# Antibody Fv design against a Nocardioides iriomotensis DUF3562 domain-containing protein

The binder covers a mostly helical face of the target, a DUF3562 domain-containing protein from Nocardioides iriomotensis. This surface includes a short loop, a hydrophobic patch and many charged side chains. All structures and outcomes here are model predictions, and none has been checked by experiment.

Target sequence: MTLASQVAPDEETRVADVRARLRERFPDLDEDLITRAVDEAHRALDGASVRDFVPILVEKRARDVLLEHSRQ

Starting Fv: VH: EVQLQQSGPELVKPGASVKVSCKASGYDFTIYYIYWVKQNHGESLEWIAYIDPVSGSIFYNQKFQGKATVTLDKSSSTAFMHLNSLTSEDSAVYYCARDAYVPGFWGQGTLVTVSA VL: QAVVTQESALTTSPGETVTLTCRSSTGAITTDNDANWVQEKPDHLFSGLIGVRNIRAPGVPARFSGSLTGDKAVLTITGAQTEDEAIYFCALEYQGQWVFGGGTKLTVL

Predicted starting complex, target first:
Amino acid sequence: MTLASQVAPDEETRVADVRARLRERFPDLDEDLITRAVDEAHRALDGASVRDFVPILVEKRARDVLLEHSRQ
Amino acid sequence: EVQLQQSGPELVKPGASVKVSCKASGYDFTIYYIYWVKQNHGESLEWIAYIDPVSGSIFYNQKFQGKATVTLDKSSSTAFMHLNSLTSEDSAVYYCARDAYVPGFWGQGTLVTVSA
Amino acid sequence: QAVVTQESALTTSPGETVTLTCRSSTGAITTDNDANWVQEKPDHLFSGLIGVRNIRAPGVPARFSGSLTGDKAVLTITGAQTEDEAIYFCALEYQGQWVFGGGTKLTVL
Repeated sequence: MTLASQVAPDEETRVADVRARLRERFPDLDEDLITRAVDEAHRALDGASVRDFVPILVEKRARDVLLEHSRQ
Repeated sequence: EVQLQQSGPELVKPGASVKVSCKASGYDFTIYYIYWVKQNHGESLEWIAYIDPVSGSIFYNQKFQGKATVTLDKSSSTAFMHLNSLTSEDSAVYYCARDAYVPGFWGQGTLVTVSA
Repeated sequence: QAVVTQESALTTSPGETVTLTCRSSTGAITTDNDANWVQEKPDHLFSGLIGVRNIRAPGVPARFSGSLTGDKAVLTITGAQTEDEAIYFCALEYQGQWVFGGGTKLTVL
């Protein structure tokens, strides 16, 4: 572990982690779909003044989009 | 201080409808999901739905599709749940809850009694 | 439809460690189930304890911890207090559908 990796991750790093987790959870969905779902969820929160929970809310919103695509 | 203040108890006849309100205060209403939960006669809990105030997207328990409709009004920081075609099986306490690390803060509950 | 099973009742004493379990009828509980723990105190006073990734909700005492152990989700109260007497529900997520367990009544004597 480098010294830099001991610093709390910034929002962009935490959102990248969200993409990785959703790829693992939805292995049969297209990676472009996962990326779009995460990016759209993230942009929808651009106006939020409190940023600490943004990556959690991004993950929940993106997951919900992906669940709708996988429901057949 | 985070508060979810729900509307008062409802006594209604079978076939009627009710609308339960949940007024939020003490936080930014526009960024946290609102969940709705049914407590059957002081015992079991059932999840009904959640709504994302950012996008307006709604996710229903399949059991409650057609029975429950959830909405929100951002200007008043209020979430609503409408229950239609009520029967005695719908008699319960209904809760709203804010989703911060699911679930976080809960309303005080709204008693709905369906009696012939 | 998944069934989520909890002990109906447990008794402990102040200062003791107690574990509450949550089991899924579909098999082992994983991180994809987003196990949650909710406390109901008298007069329908509900509060969330443990959420996503076993994170304690803000203001929840450190004696409460969640984990996945074996095939089940577990809530551990390390050093139980008399105010911990309550009903504890777990909730599991299955592909966007949430299911509550039947709740465990914890008595602290």

Numbering is sequential along each chain, not by an antibody scheme. Binder residues are marked heavy or light, and unmarked residues are the target's. Each round modifies the baseline, the best design so far.

Round 1. Heavy Y33->R / heavy V54->A / light R53->L: predicted binding deteriorates versus the baseline. The variant has no reliable pose. Originally, heavy Y33 lies against K60 and R61 and hydrogen-bonds to D64, heavy V54 touches R61, and light R53 pairs with E59. Added positive charge beside K60 and R61 may contribute. The starting design stays.

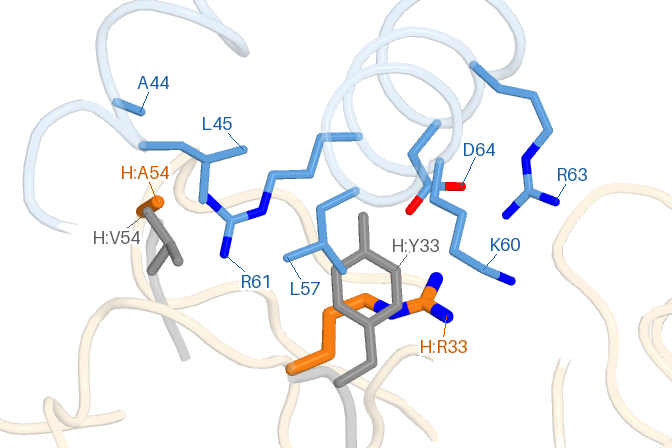
Heavy Y33->R and heavy V54->A near K60, R61 and D64, with old side chains gray, new ones orange and target residues blue. In every panel, a dashed line is a polar contact in that particular model; the discussion ignores those that don't recur across predictions.

Round 2. Per the model, heavy D28->E / heavy V54->I probably enhances recognition of the target. In CDR-H1, heavy D28 has no lasting contact, whereas the longer glutamate reaches A48 and hydrogen-bonds to the side chain and backbone of S49. In CDR-H2, heavy I54 keeps the valine's contact with R61. The new loop contacts are a plausible source of the gain. Both changes enter the baseline.

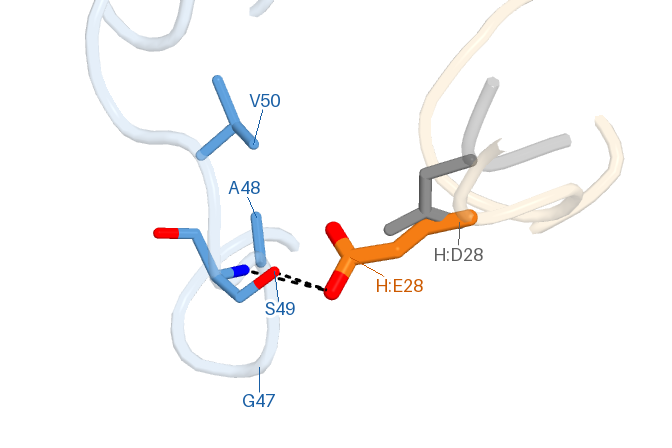
Heavy D28->E beside the target loop from G47 to V50.

Round 3. If heavy I58->T / heavy Y101->G / light G96->Q were made, predicted binding would improve. In CDR-L3, glutamine replaces a glancing contact with hydrogen bonds to D64 and R71 and packing against L67. This may outweigh removing the heavy Y101 ring from I56, K60 and R63. Heavy position 58 stays out of contact. All three changes carry forward.

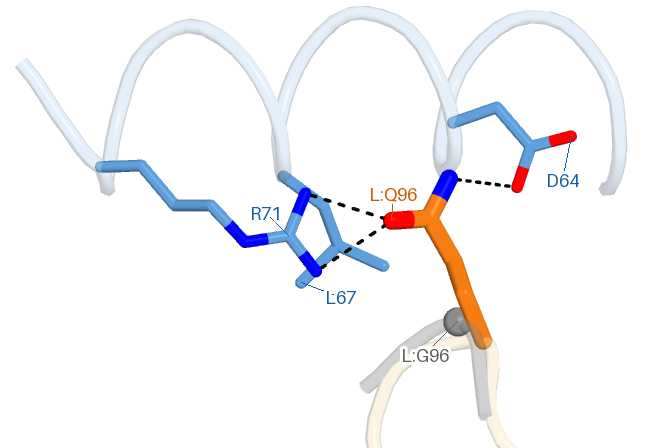
Light G96->Q with D64, L67 and R71.

Round 4. Heavy Y32->R / heavy Y35->R / heavy D52->E makes predicted binding much weaker. No dependable pose emerges. In the baseline, heavy Y32 rests on F53 and L57, heavy Y35 hydrogen-bonds to K60, and heavy D52 forms a salt bridge with R61. Arginines seem ill suited to a hydrophobic patch and a lysine neighbour. The changes are dropped.

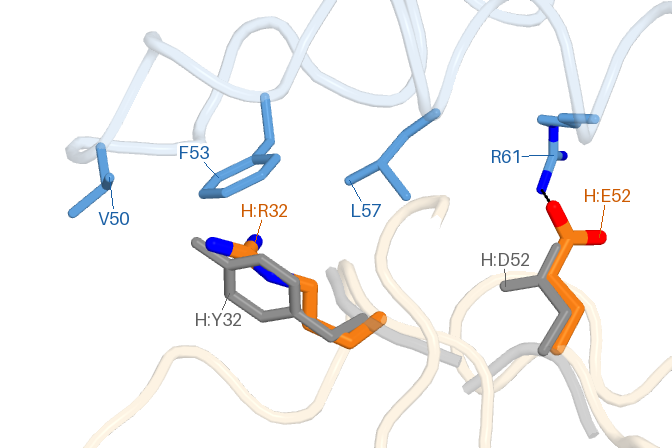
Heavy Y32->R and heavy D52->E with F53, L57 and R61.

Round 5. The heavy G101->Y / heavy G104->E / light I29->V variant is predicted to bind more tightly than the baseline. The restored CDR-H3 tyrosine covers F53 and I56, where glycine only grazes I56, and heavy D99 gains a salt bridge with K60. The other two positions make no lasting contact, so the ring is the likeliest contributor. This becomes the baseline.

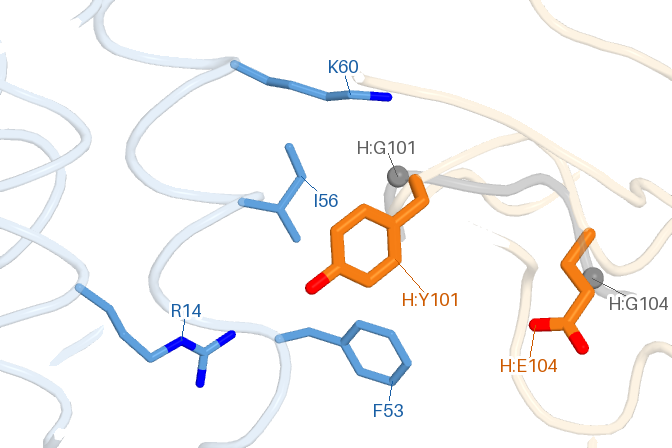
Heavy G101->Y and heavy G104->E with R14, F53, I56 and K60.

Round 6. Heavy T30->D / heavy Y32->F / heavy I54->Q: predicted binding holds steady. Heavy F32 keeps the packing on F53 and L57, suggesting the hydroxyl is dispensable. Heavy Q54 trades contact with L45 and R61 for a hydrogen bond to the A44 backbone. Heavy position 30 only skims R61 either way. The baseline stays.

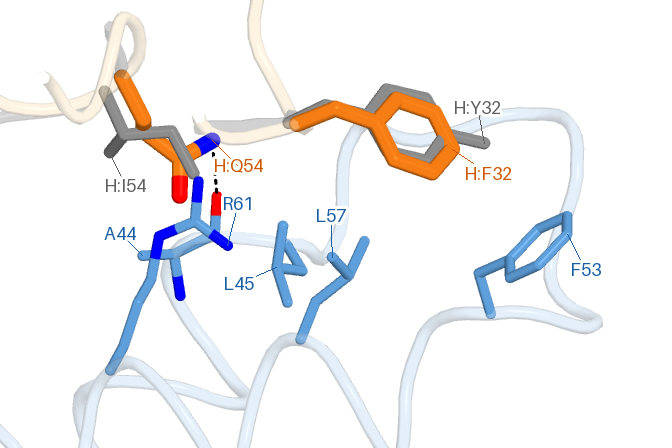
Heavy I54->Q and heavy Y32->F with A44, L45, F53, L57 and R61.

Round 7. Per the model, heavy F59->M / light R53->M / light E93->R probably impairs recognition severely. Light R93 puts positive charge against R63, where glutamate forms a salt bridge. Light M53 gives up the pairing with E59, and heavy M59 leaves D64. Poorer charge matching is a likely cause. Nothing is kept.

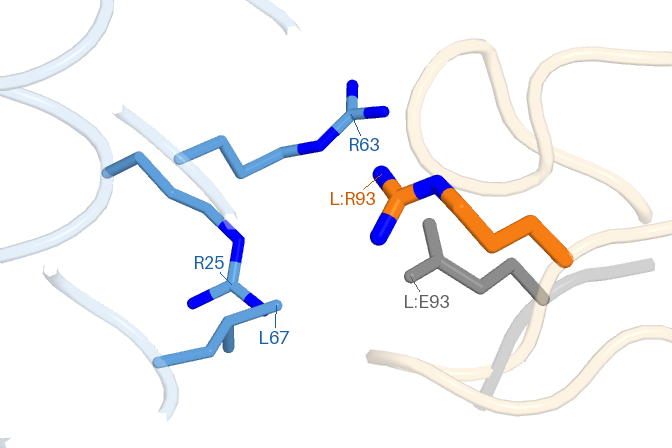
Light E93->R with R25, R63 and L67.

Round 8. If heavy Y32->F / heavy F59->M / light D32->I were made, predicted binding would be essentially untouched. Heavy F32 again covers F53 and L57. In CDR-L1, light I32 loses the aspartate's salt bridge and backbone hydrogen bond to R25 but still leans against it. Heavy M59 again leaves D64, and its tolerance here points to the light changes in round 7. The baseline stands.

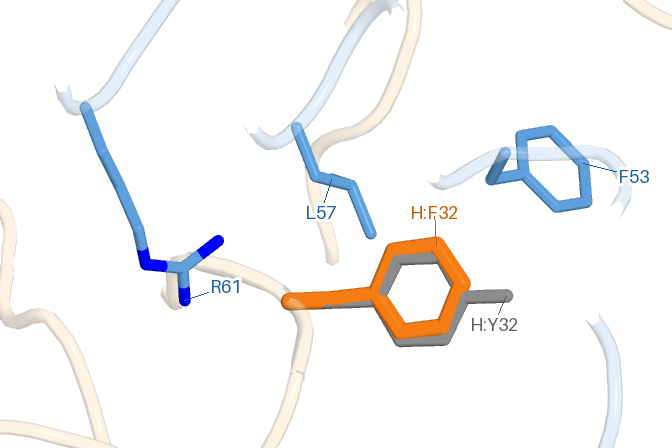
Heavy Y32->F with F53, L57 and R61.

Round 9. Heavy E28->D / heavy Y101->P / light Q95->N makes predicted binding weaker. Heavy D28 appears too short for the hydrogen bonds to S49 and V50. Heavy P101 retains F53 but loses I56, and the heavy A100 backbone releases K60. Light N95 keeps its backbone bond to R71 and adds contacts with R25 and L67, apparently without compensating. The changes are dropped.

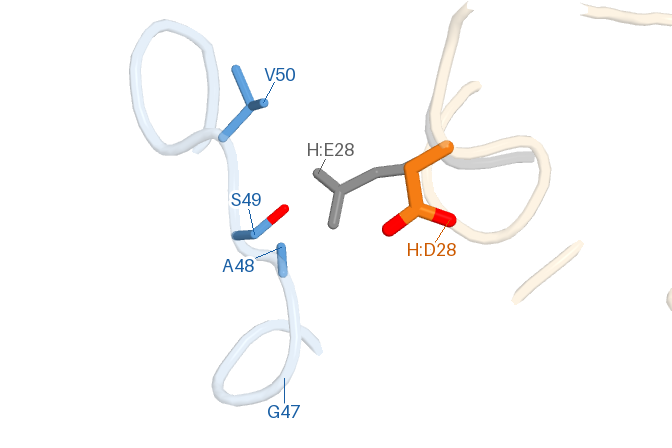
Heavy E28->D with G47, A48, S49 and V50.

Round 10. The heavy Y50->F / heavy D99->P variant is predicted to bind less tightly than the baseline. Without its hydroxyl, heavy position 50 cannot hydrogen-bond to D64. Proline removes the salt bridge to K60, and the neighbouring heavy A100 loses its backbone bond there. Either polar loss could matter. Neither change is kept.

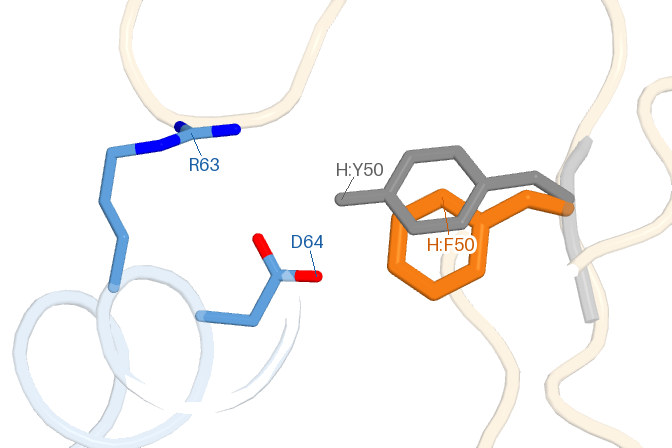
Heavy Y50->F with R63 and D64.

Round 11. Heavy Y32->R / heavy A100->F / light D32->A: predicted binding deteriorates sharply. Heavy R32 keeps L57 but loses F53. Heavy F100 adds packing on I56 while giving up the backbone bond to K60, and light A32 hardly reaches R25. Extra bulk in CDR-H3 does not seem to offset these losses. The baseline stays.

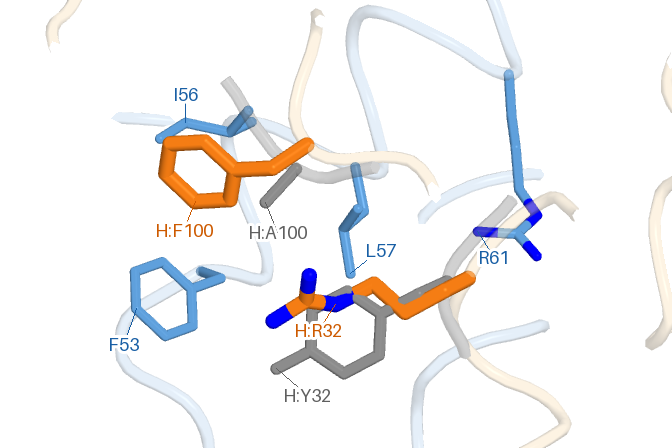
Heavy A100->F and heavy Y32->R with F53, I56, L57 and R61.

Round 12. Per the model, heavy E28->Y / heavy I54->V / heavy Y101->G probably impairs recognition greatly. The pose shifts. Heavy Y28 only brushes G47 and forfeits the loop hydrogen bonds, heavy V54 loses L45, and heavy G101 uncovers F53. Heavy I31 and heavy Y32 also lose hydrophobic contacts, suggesting a general loosening. Nothing carries forward.

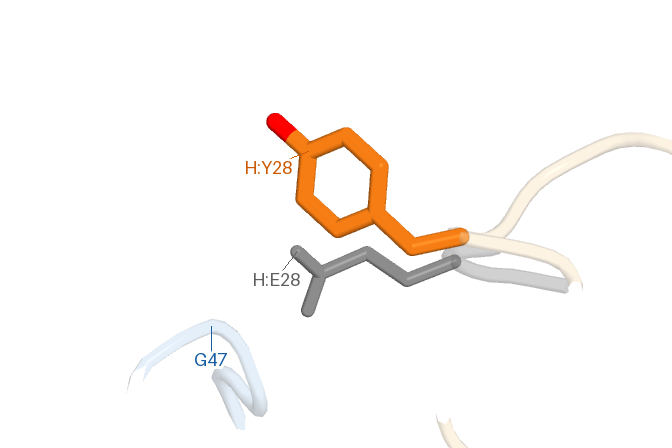
Heavy E28->Y near G47, with the baseline laid onto the variant's pose.

Round 13. If heavy I31->V / heavy Y101->P were made, predicted binding would be compromised. Heavy V31, one carbon smaller, keeps A48 and its backbone bond to R61 but no longer reaches L45 or L57. As in round 9, heavy P101 loses I56 and the heavy A100 bond to K60 disappears. Thinner hydrophobic packing is a plausible cause. Both changes are dropped.

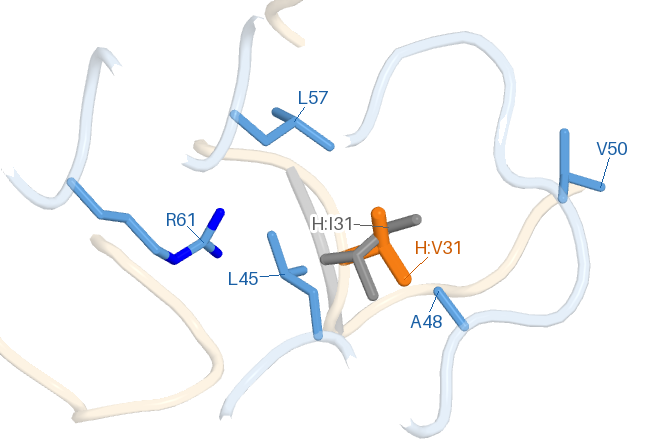
Heavy I31->V with L45, A48, V50, L57 and R61.

Round 14. Heavy P53->H / heavy I54->W makes predicted binding much weaker. Heavy W54 touches only A44, whereas isoleucine also meets L45 and R61, so the ring may be too large. Heavy P53 has just a faint contact with R61 and histidine has none, though losing proline could reshape CDR-H2. The baseline stands.

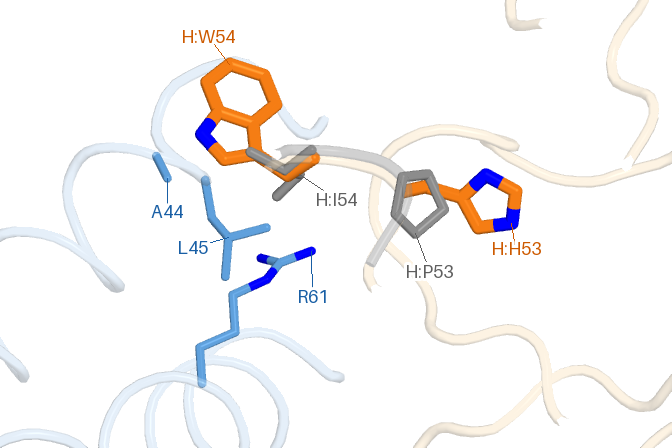
Heavy I54->W and heavy P53->H with A44, L45 and R61.

Round 15. The heavy Y33->D / heavy A100->T / light D32->W variant is predicted to bind far less tightly. Heavy D33 gains a salt bridge with K60 but abandons R61 and D64. Heavy T100 adds L57 and loses the backbone bond to K60. Light W32 lies on E24 and R25 without the aspartate's polar bonds. The new contacts seem poor substitutes, and nothing is kept.

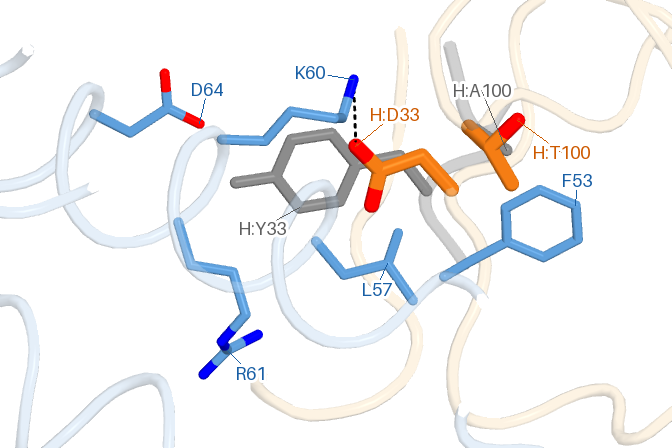
Heavy A100->T and heavy Y33->D with F53, L57, K60, R61 and D64.

Round 16. Heavy I54->V / light V52->I / light R53->N: predicted binding deteriorates markedly. Heavy V54 loses A44 and L45. In CDR-L2, light I52 makes less contact with I56 than the smaller valine. Light N53 escapes the like charge of R21 but loses the E59 salt bridge, probably a poor trade. The baseline stays.

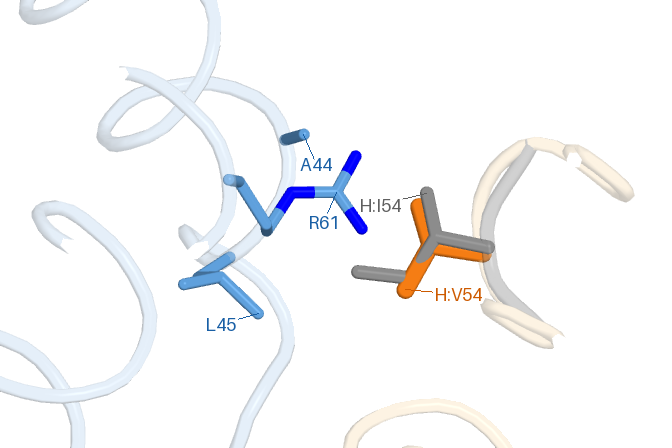
Heavy I54->V with A44, L45 and R61.

Round 17. Per the model, heavy Y33->W / heavy A100->Y / light Q96->F probably impairs recognition severely. The pose is too uncertain to assign contacts. Bulkier rings replace residues that hydrogen-bond to D64, K60, E68 and R71, so crowding and lost polar bonds are both possible. The changes are dropped.

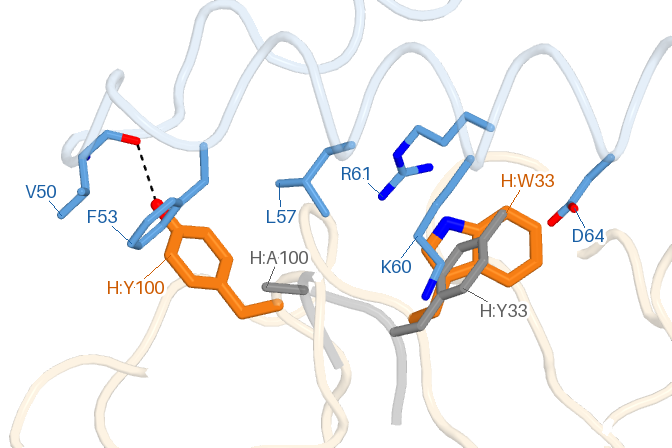
Heavy A100->Y and heavy Y33->W with F53, L57, K60, R61 and D64.

Round 18. If light R53->Y / light Q96->N were made, predicted binding would be badly compromised. Light Y53 loses contact with both R21 and E59. Light N96 keeps L67 and R71 but appears too short to bond with D64 and E68. Neither change is kept.

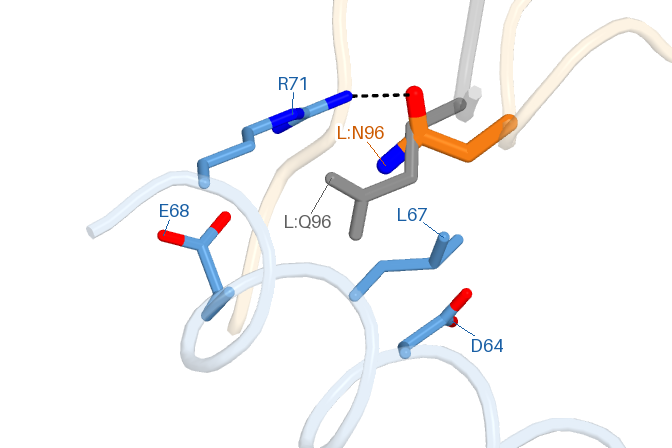
Light Q96->N with D64, L67, E68 and R71.

The best design is the one from round 5. It differs from the start by heavy D28->E / heavy V54->I / heavy I58->T / heavy G104->E / light I29->V / light G96->Q. Its modelled interface is confident, and its predicted binding is far better than that of the starting Fv.

Final Fv: VH: EVQLQQSGPELVKPGASVKVSCKASGYEFTIYYIYWVKQNHGESLEWIAYIDPISGSTFYNQKFQGKATVTLDKSSSTAFMHLNSLTSEDSAVYYCARDAYVPEFWGQGTLVTVSA VL: QAVVTQESALTTSPGETVTLTCRSSTGAVTTDNDANWVQEKPDHLFSGLIGVRNIRAPGVPARFSGSLTGDKAVLTITGAQTEDEAIYFCALEYQQQWVFGGGTKLTVL

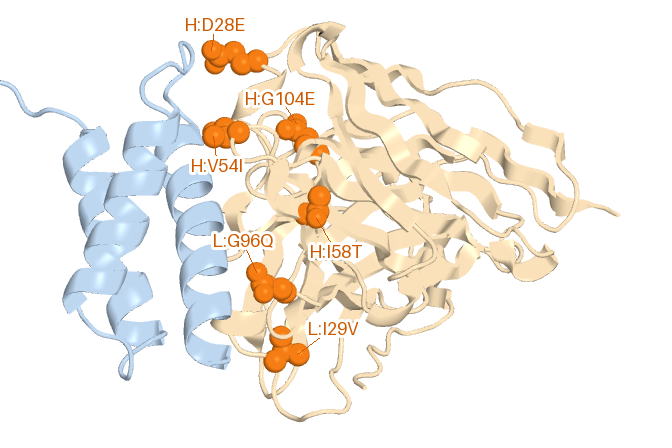
The final complex, with the target pale blue, the binder pale orange and side chains that differ from the start as orange spheres.

Every round combines changes, so preferences at single positions are inferences. The predictions favor covering L45, F53, I56 and L57 with isoleucine at heavy 31, tyrosine or phenylalanine at heavy 32 and tyrosine at heavy 101. Heavy 54 suits isoleucine or glutamine, and heavy 100 suits a small alanine whose backbone bonds to K60.

The polar sites favor reach and matched charge. Glutamate at heavy 28 reaches S49 and V50, glutamine at light 96 spans D64, E68 and R71, and tyrosines at heavy 33 and heavy 50 bond to D64. Acids at heavy 99, heavy 52, light 34 and light 93 meet K60, R61 and R63, while arginine at light 53 meets E59. Heavy 59 and light 32 allow some variation.

The predictions argue against shortening heavy E28 or light Q96, replacing light R53 with a neutral residue, adding positive charge near K60, R61 or R63, and putting bulkier rings at heavy 33, heavy 54 or heavy 100.